Target: a bacterial cytoplasmic protein, possibly a single domain of it: MDKYDLTAAHEAARFNRDVLEKNSKCGCFYCLKIFSPAEIEEWCPEQDEDEEVTAICPYCGIDAILPESADYPLTDEFLGAMQERWF

Starting nanobody (VHH), numbered sequentially along the chain: QVQLVESGGGLVQAGGSLRLSCAASGSDFIFNLMGWYRQAPGKQREVVATSLSNGLTNYADSVKGRFTISRDNDKNTVDLQMNNLKPEDTADYYCRALLARRLYDHESYWGQGTQVTVSS

The predicted pose of the binder on its target:
């Protein structure tokens, strides 16, 4: 985990609708589920915005979804480290 | 005030079984997520298993098929049944309870830990 930037990954949980609509894989770092973005049914606005731009996890209801990225692995270990750091 | 109390740790031979229990007190609310985490000497703490209040579970790859998490929302308890234990399962095991609405609106609580030692 030391080689991954957990702060940078945290930023990928917001304003991620456009990215997620083009990805085939994502993960929630609250409940640790790894799944297809096609399962996402709810989106929320971010502060000072009306547009619903951030994904809500269909399994736990928390806005903690990470898109697939070259900057971090979508694994139990990585998602668990994110959960401990940020929750 | 919320307190988490773990029990059930101890020394066991490889291939054996243990059951860990955790009870949350000091609140009437149901946590979104309760789980078990472990830390072996010289390693970072890692998630072992989690259980959502809606019944969904998640397991680390290293324990799938051997460990089973269960929870009782009415009693605010979460248990971990550990079967076919291996020396690499040796660690301090921690109970955790999380309550969240959003990424920026959450609380979490940790237990004090219970030691599990698996001898070969």
């Amino acid at each position: 985990m030391d080689k991954y930037d957990l702060t940078a990954a945290h930023e990928a949980a917001r304003f991620n609708r456009d990215v997620l609509e083009k990805n085939s894989k994502c993960g929630c770092f609250y409940c640790l589920k790894i799944f297809s973005p096609a399962e996402i049914e709810e989106w929320c606005p971010e502060q000072d915005e009306d547009e619903e731009v951030t994904a809500i996890c269909p399994y736990c209801g928390i806005d903690a979804i990470l898109p697939e990225s070259a900057d971090y692995p979508l694994t139990d270990e990585f998602l668990g480290a994110m959960q401990e750091r940020w929750f | 005030q919320v307190q988490l109390v773990e029990s059930g740790g101890g020394l066991v031979q490889a291939g054996g079984s243990l059951r860990l229990s955790c009870a949350a007190s000091g609140s009437d609310f149901i946590f979104n997520l309760m789980g078990w985490y472990r830390q072996a000497p010289g390693k970072q703490r890692e998630v072992v298993a989690t259980s959502l209040s809606n019944g969904l579970t998640n397991y680390a790859d290293s324990v799938k098929g051997r460990f089973t998490i269960s929870r009782d929302n009415d009693k605010n308890t979460v248990d971990l049944q550990m079967n076919n234990l291996k020396p690499e399962d040796t660690a301090d095991y921690y109970c955790r309870a999380l309550l969240a609405r959003r990424l920026y609106d959450h609380e979490s609580y940790w237990g004090q830990g219970t030691q599990v030692t698996v001898s070969s």

All structures and binding effects described here were computed, and none was measured.

## Trial 1: position 101

The first swap was R to F at position 101, in the binder's CDR3, where the arginine only grazed the target's G61 and I62. The change was predicted to diminish binding sharply. No reliable bound arrangement emerged, so the starting design remained the working design. The arginine's sparse contacts did not explain the loss, though a rigid aromatic ring may have fitted poorly beside this target loop.

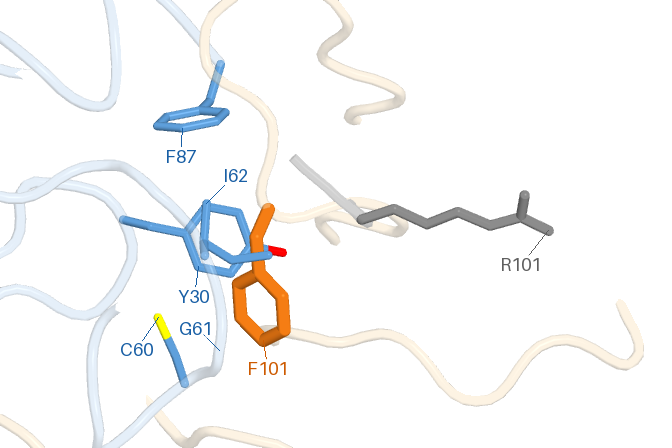
R to F at position 101, overlaid on the earlier pose near target G61 and I62, with the old side chain gray, the new one orange and target residues blue. Only one of the repeated predictions is pictured each time, with dashes for its possible hydrogen bonds; some don't hold up in repeat predictions, and the text doesn't count them.

## Trial 2: positions 96, 99 and 101

CDR3 received R to K at position 96, L to Y at position 99 and R to S at position 101. R96 had hydrogen-bonded to target Q83 and the backbone of F87, while L99 brushed target Y30 and R101 brushed G61 and I62.

The variant was inferior by the score and was dropped. K96 kept the bond to F87 but lost Q83, and the other new residues stayed peripheral. Lysine may have been unable to bridge partners as arginine's broad guanidinium group did, although that swap was not isolated.

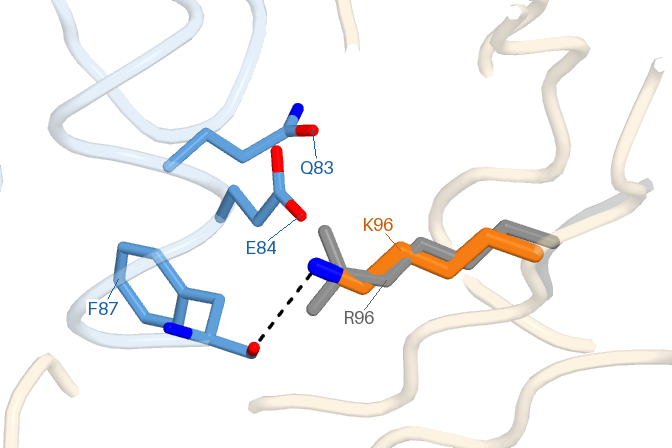
R to K at position 96, with target Q83, E84 and F87.

## Trial 3: positions 58 and 106

This trial paired N to D at position 58, in CDR2, with H to Y at position 106, in CDR3. N58 had rested against target L32, and H106 had packed on target F87 while hydrogen-bonding to the backbone of W86.

The pair underperformed badly in silico, gave no dependable complex and was discarded. A charge beside a leucine could have been costly, as could a longer ring unable to reproduce the histidine's bond.

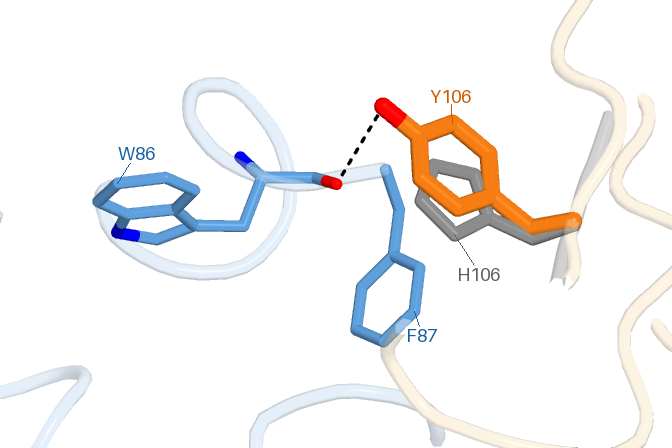
H to Y at position 106, with target W86 and F87.

## Trial 4: positions 98 and 100

The swaps were L to F at position 98 and A to M at position 100. Both original CDR3 residues lay against target Y30, and L98 also touched Q83.

Together they were predicted to impair binding severely, and neither was kept. The binder found no convincing placement. Enlarging both side chains probably overfilled the space around the target's tyrosine.

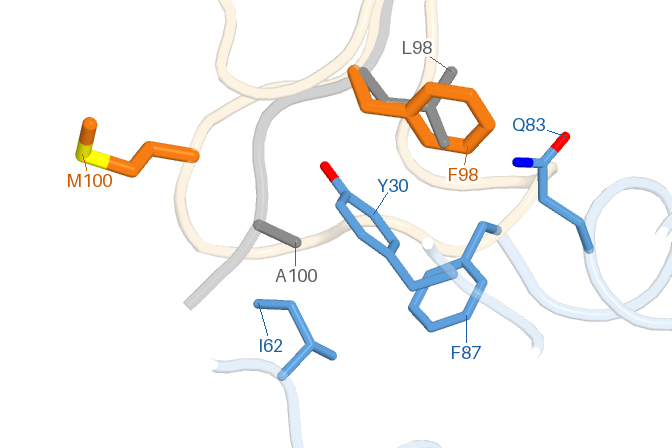
L to F at position 98 and A to M at position 100, overlaid on the earlier pose with target Y30, Q83 and F87.

## Trial 5: positions 96, 98 and 104

CDR3 took R to I at position 96, L to V at position 98 and Y to P at position 104. On the target, R96 had bonded to Q83 and F87, L98 had packed against Y30 and Q83, and Y104 had leaned on H10 and R14.

This variant was predicted to bind far more weakly and was set aside, its position on the target unresolved. Isoleucine could not supply the arginine's hydrogen bonds, and proline may have distorted the loop, but the blame could not be divided.

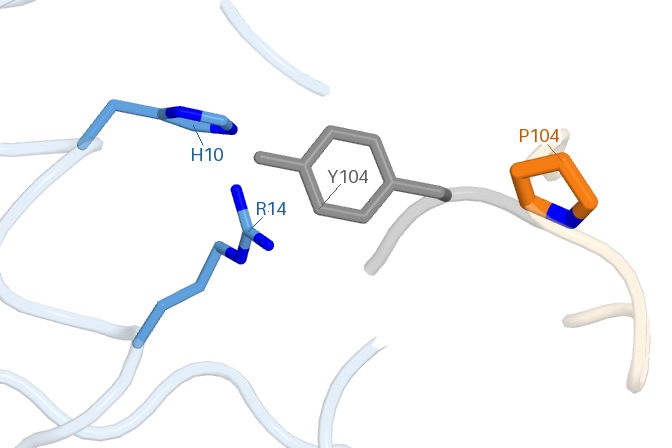
Y to P at position 104, overlaid on the earlier pose with target H10 and R14.

## Trial 6: position 106

H to I at position 106 was tried alone, replacing the CDR3 ring that packed on target F87 and bonded to the W86 backbone.

The result was far inferior by the score, with no credible bound model, so H106 stayed. Isoleucine offered hydrophobic surface but no side-chain hydrogen bond. Together with trial 3, this suggested that the end of the target chain suited a compact, polar ring.

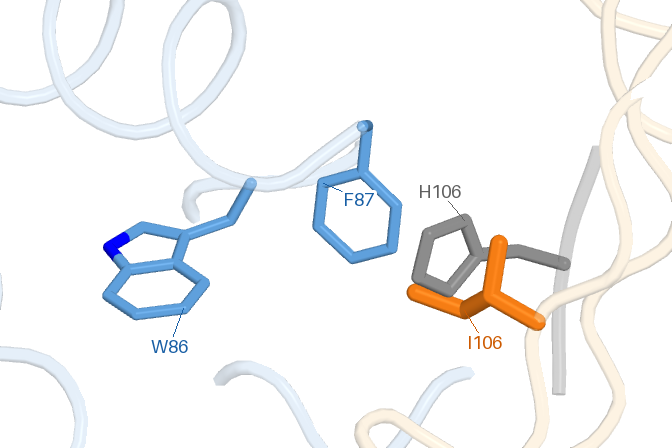
H to I at position 106, with target W86 and F87.

## Trial 7: positions 32, 50 and 59

N to I at position 32, in CDR1, accompanied T to V at position 50 and Y to S at position 59, both in CDR2. N32 had packed against target Y30. T50 barely reached target C31, L32 and Q83, and the binder's Y59 skimmed target D76.

A steep fall in binding was predicted, and the set was rejected. No trustworthy complex formed. The modest original contacts left the cause unclear, although the swaps may have disturbed the binder's own loops.

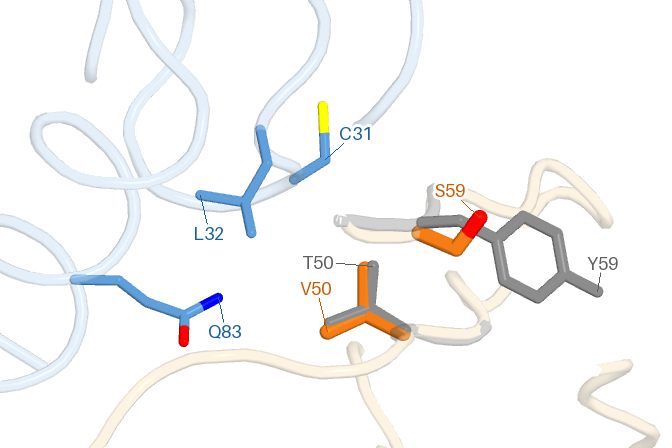
T to V at position 50 and Y to S at position 59, overlaid on the earlier pose with target C31, L32 and Q83.

## Trial 8: positions 58 and 100

N to D at position 58 returned, now with A to L at position 100. The binder's asparagine had contacted target L32, and its alanine target Y30.

The combination underperformed heavily in silico and was abandoned without a well-defined binding mode. Both aspartate at 58 and extra bulk at 100 had appeared in earlier setbacks, so either remained a plausible cause.

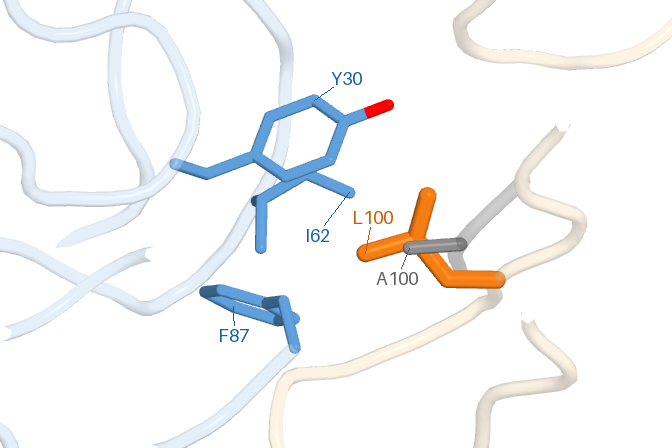
A to L at position 100, with target Y30, I62 and F87.

## Trial 9: position 104

The only swap was Y to H at position 104, where the CDR3 tyrosine packed against target H10 and R14.

Predicted binding was essentially unchanged, and the tyrosine was retained. H104 made no lasting contact, and the binder's R102 lost its salt bridge to target E46. That these losses cost so little suggested that this edge of the interface was forgiving.

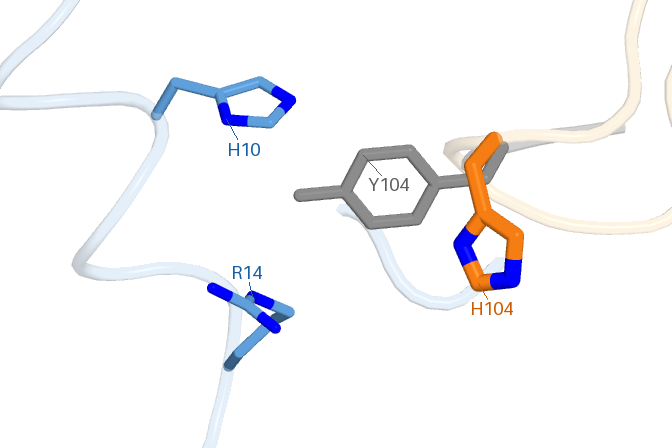
Y to H at position 104, with target H10 and R14.

## Trial 10: position 56

In CDR2, L to H at position 56 replaced a leucine lying against target Y59.

The swap was predicted to diminish binding greatly and was not adopted. The model could not place the binder with confidence. The target's aromatic ring probably favored leucine's nonpolar surface over a polar imidazole.

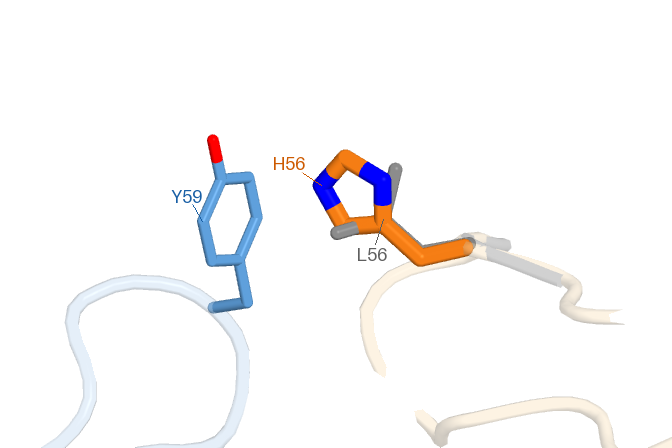
L to H at position 56, overlaid on the earlier pose with target Y59.

## Trial 11: positions 52, 56 and 96

This trial combined L to Y at position 52, L to M at position 56 and R to D at position 96. In CDR2, L52 had packed on target C31 and C60, and L56 on target Y59. R96 had bonded to target Q83 and F87.

The variant was much inferior by the score and lacked a reliable pose, leaving the starting design in place. Charge reversal at 96 was a reasonable suspect, since aspartate is short and cannot donate arginine's hydrogen bonds, but no swap was isolated.

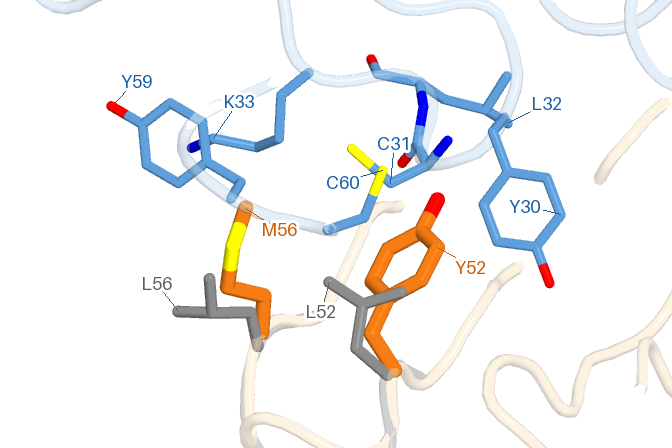
L to Y at position 52 and L to M at position 56, overlaid on the earlier pose with target C31, Y59 and C60.

## Trial 12: positions 30, 52 and 98

The swaps were I to T at position 30, L to Y at position 52 and L to V at position 98. I30, in CDR1, had no consistent target contact. L52 had touched target C31 and C60, and L98 target Y30 and Q83.

This variant was predicted to bind more tightly and became the working design. Y52 packed on target Y30 and C31 and hydrogen-bonded to Q83 and the Y30 backbone. V98 kept only Y30, and T30 stayed clear of the target. The binder's V47 also gained target G80, and A100 gained F87.

The smaller valine may have made room for the tyrosine to reach Q83. Such cooperation would fit trials 5 and 11, where each appeared without the other, though those variants had also lost R96.

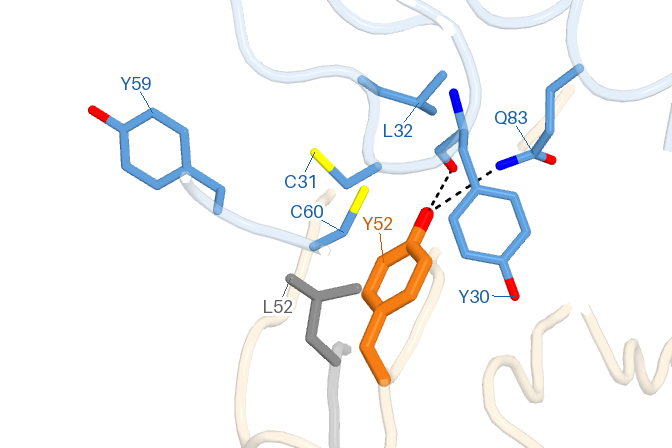
L to Y at position 52, with target Y30, C31 and Q83.

## Trial 13: positions 102 and 103

CDR3 received R to F at position 102 and L to I at position 103. R102 had formed salt bridges with target E46 and D63. L103 had nestled among target H10, F29, D63 and F87, its backbone bonding to D63.

The pair was predicted to impair binding and was not carried forward. F102 touched D63 but could not pair with the acids. I103 kept the backbone bond while exchanging F87 for A64. Lost charge pairing, altered pocket fit or both could have been responsible.

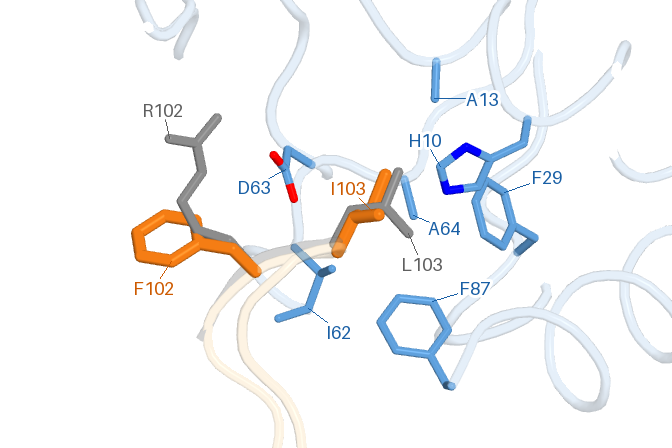
R to F at position 102 and L to I at position 103, with target H10, F29, D63 and F87.

## Trial 14: position 58

N to Y at position 58 changed the CDR2 residue resting on target L32.

It outperformed the working design in silico and was adopted. Y58 kept L32 and extended to target D76. The binder's R96 gained a bond to the target's Q83 backbone, while R102 lost its packing and salt bridge with D63. The large, neutral ring probably covered this patch better than asparagine, without the repulsion from D76 that aspartate might have suffered.

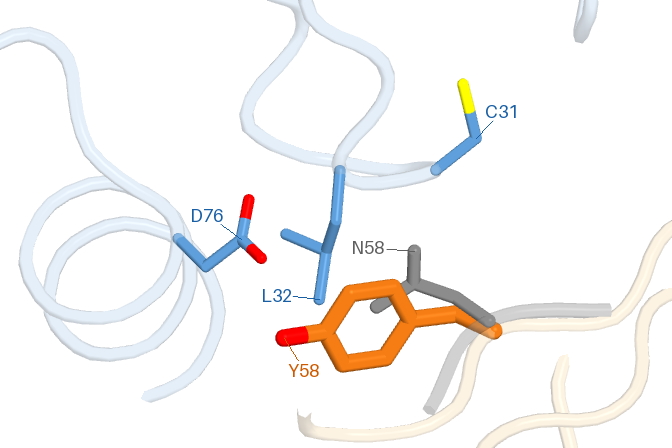
N to Y at position 58, with target C31, L32 and D76.

## Trial 15: positions 58, 98 and 103

Y to N at position 58 was combined with V to I at position 98 and L to I at position 103. Y58 had covered target L32 and D76, V98 had touched Y30, and L103 had filled the pocket lined by H10, F29, D63 and F87.

The variant was predicted to bind much more weakly and was discarded. N58 lost D76, I98 still touched Y30, and I103 again traded F87 for A64. The binder's R96 lost its bonds to target Q83 and V47 lost G80, although R102 regained packing on D63. The drop exceeded the gain in trial 14, suggesting that at least one isoleucine added harm.

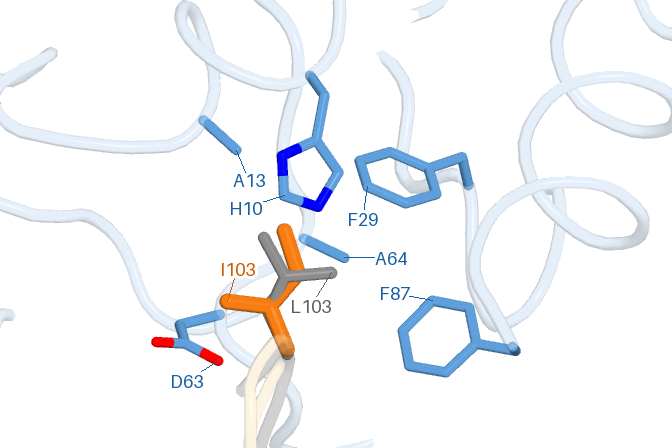
L to I at position 103, with target H10, F29, A64 and F87.

## Trial 16: positions 33 and 103

The swaps were L to P at position 33, where the CDR1 leucine lay on target Y30, and L to Q at position 103, in the pocket by target F29 and F87.

They were predicted to diminish binding markedly and were rejected. The binder shifted, though P33 still touched Y30 and Q103 stayed in the pocket, adding hydrogen bonds to H10 and the D63 backbone. The binder's N32 gained a bond to target Y30, and Y52 reached L32. In the framework, Y37 switched from target Q83 to E84, and R45 lost E84 entirely. The new bonds apparently could not offset a constrained CDR1 backbone, a polar group in an aromatic pocket, or both.

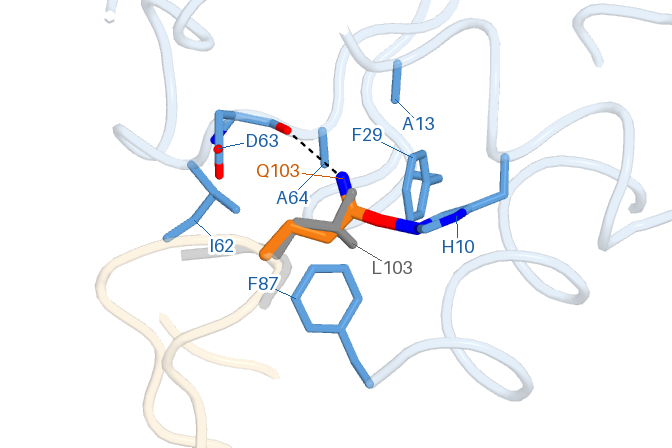
L to Q at position 103, with target H10, F29, D63 and F87.

## Trial 17: positions 99 and 107

CDR3 took L to N at position 99 and E to D at position 107. Neither residue had a persistent target contact in the working design.

The pair was predicted to boost binding and was kept. The new residues also stayed off the target, but the binder's N32 gained a hydrogen bond to target Y30, and R102 formed salt bridges with E46 and D63. The effect was presumably indirect, perhaps through the shape of CDR3, and neither swap could be credited alone.

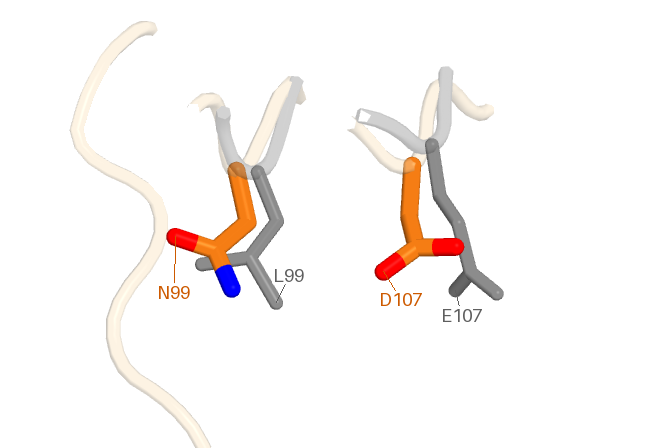
L to N at position 99 and E to D at position 107, with no target residue near enough to be drawn.

## What the predictions favor

The best design came from trial 17 and carried T30, Y52, Y58, V98, N99 and D107. It was predicted to bind far more tightly than the starting design, with a confidently modelled interface.

Final sequence: QVQLVESGGGLVQAGGSLRLSCAASGSDFTFNLMGWYRQAPGKQREVVATSYSNGLTYYADSVKGRFTISRDNDKNTVDLQMNNLKPEDTADYYCRAVNARRLYDHDSYWGQGTQVTVSS

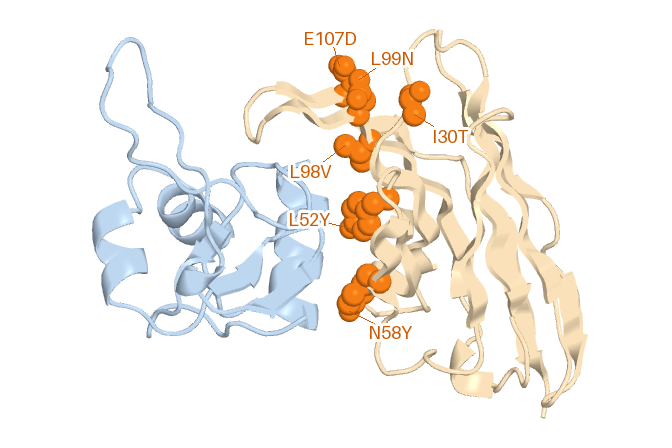
The final complex, with the target pale blue, the binder pale orange and side chains that differ from the start as orange spheres.

The predictions favored a close fit around target Y30, supplied by the binder's N32, L33, Y52, V98 and A100, with small side chains at 98 and 100. Tyrosine suited position 52, where it also bonded to target Q83, and position 58, where it spanned target L32 and D76. Leucine was preferred at 56, against target Y59, and at 103, in the pocket by target F29 and F87.

The favored polar anchors were R96, bonding to target Q83 and F87, and H106, bonding to the target's W86 backbone. R102 complemented target E46 and D63, although those salt bridges came and went. Framework Y37, R45 and W110 held target Q83 and E84 but were never varied.

The clearest swaps to avoid were phenylalanine at 101, histidine at 56 and isoleucine at 106, each predicted to be very damaging alone. Evidence from combined swaps also argued against replacing R96 or L103, enlarging A100, and placing aspartate at 58 or proline at 33 or 104.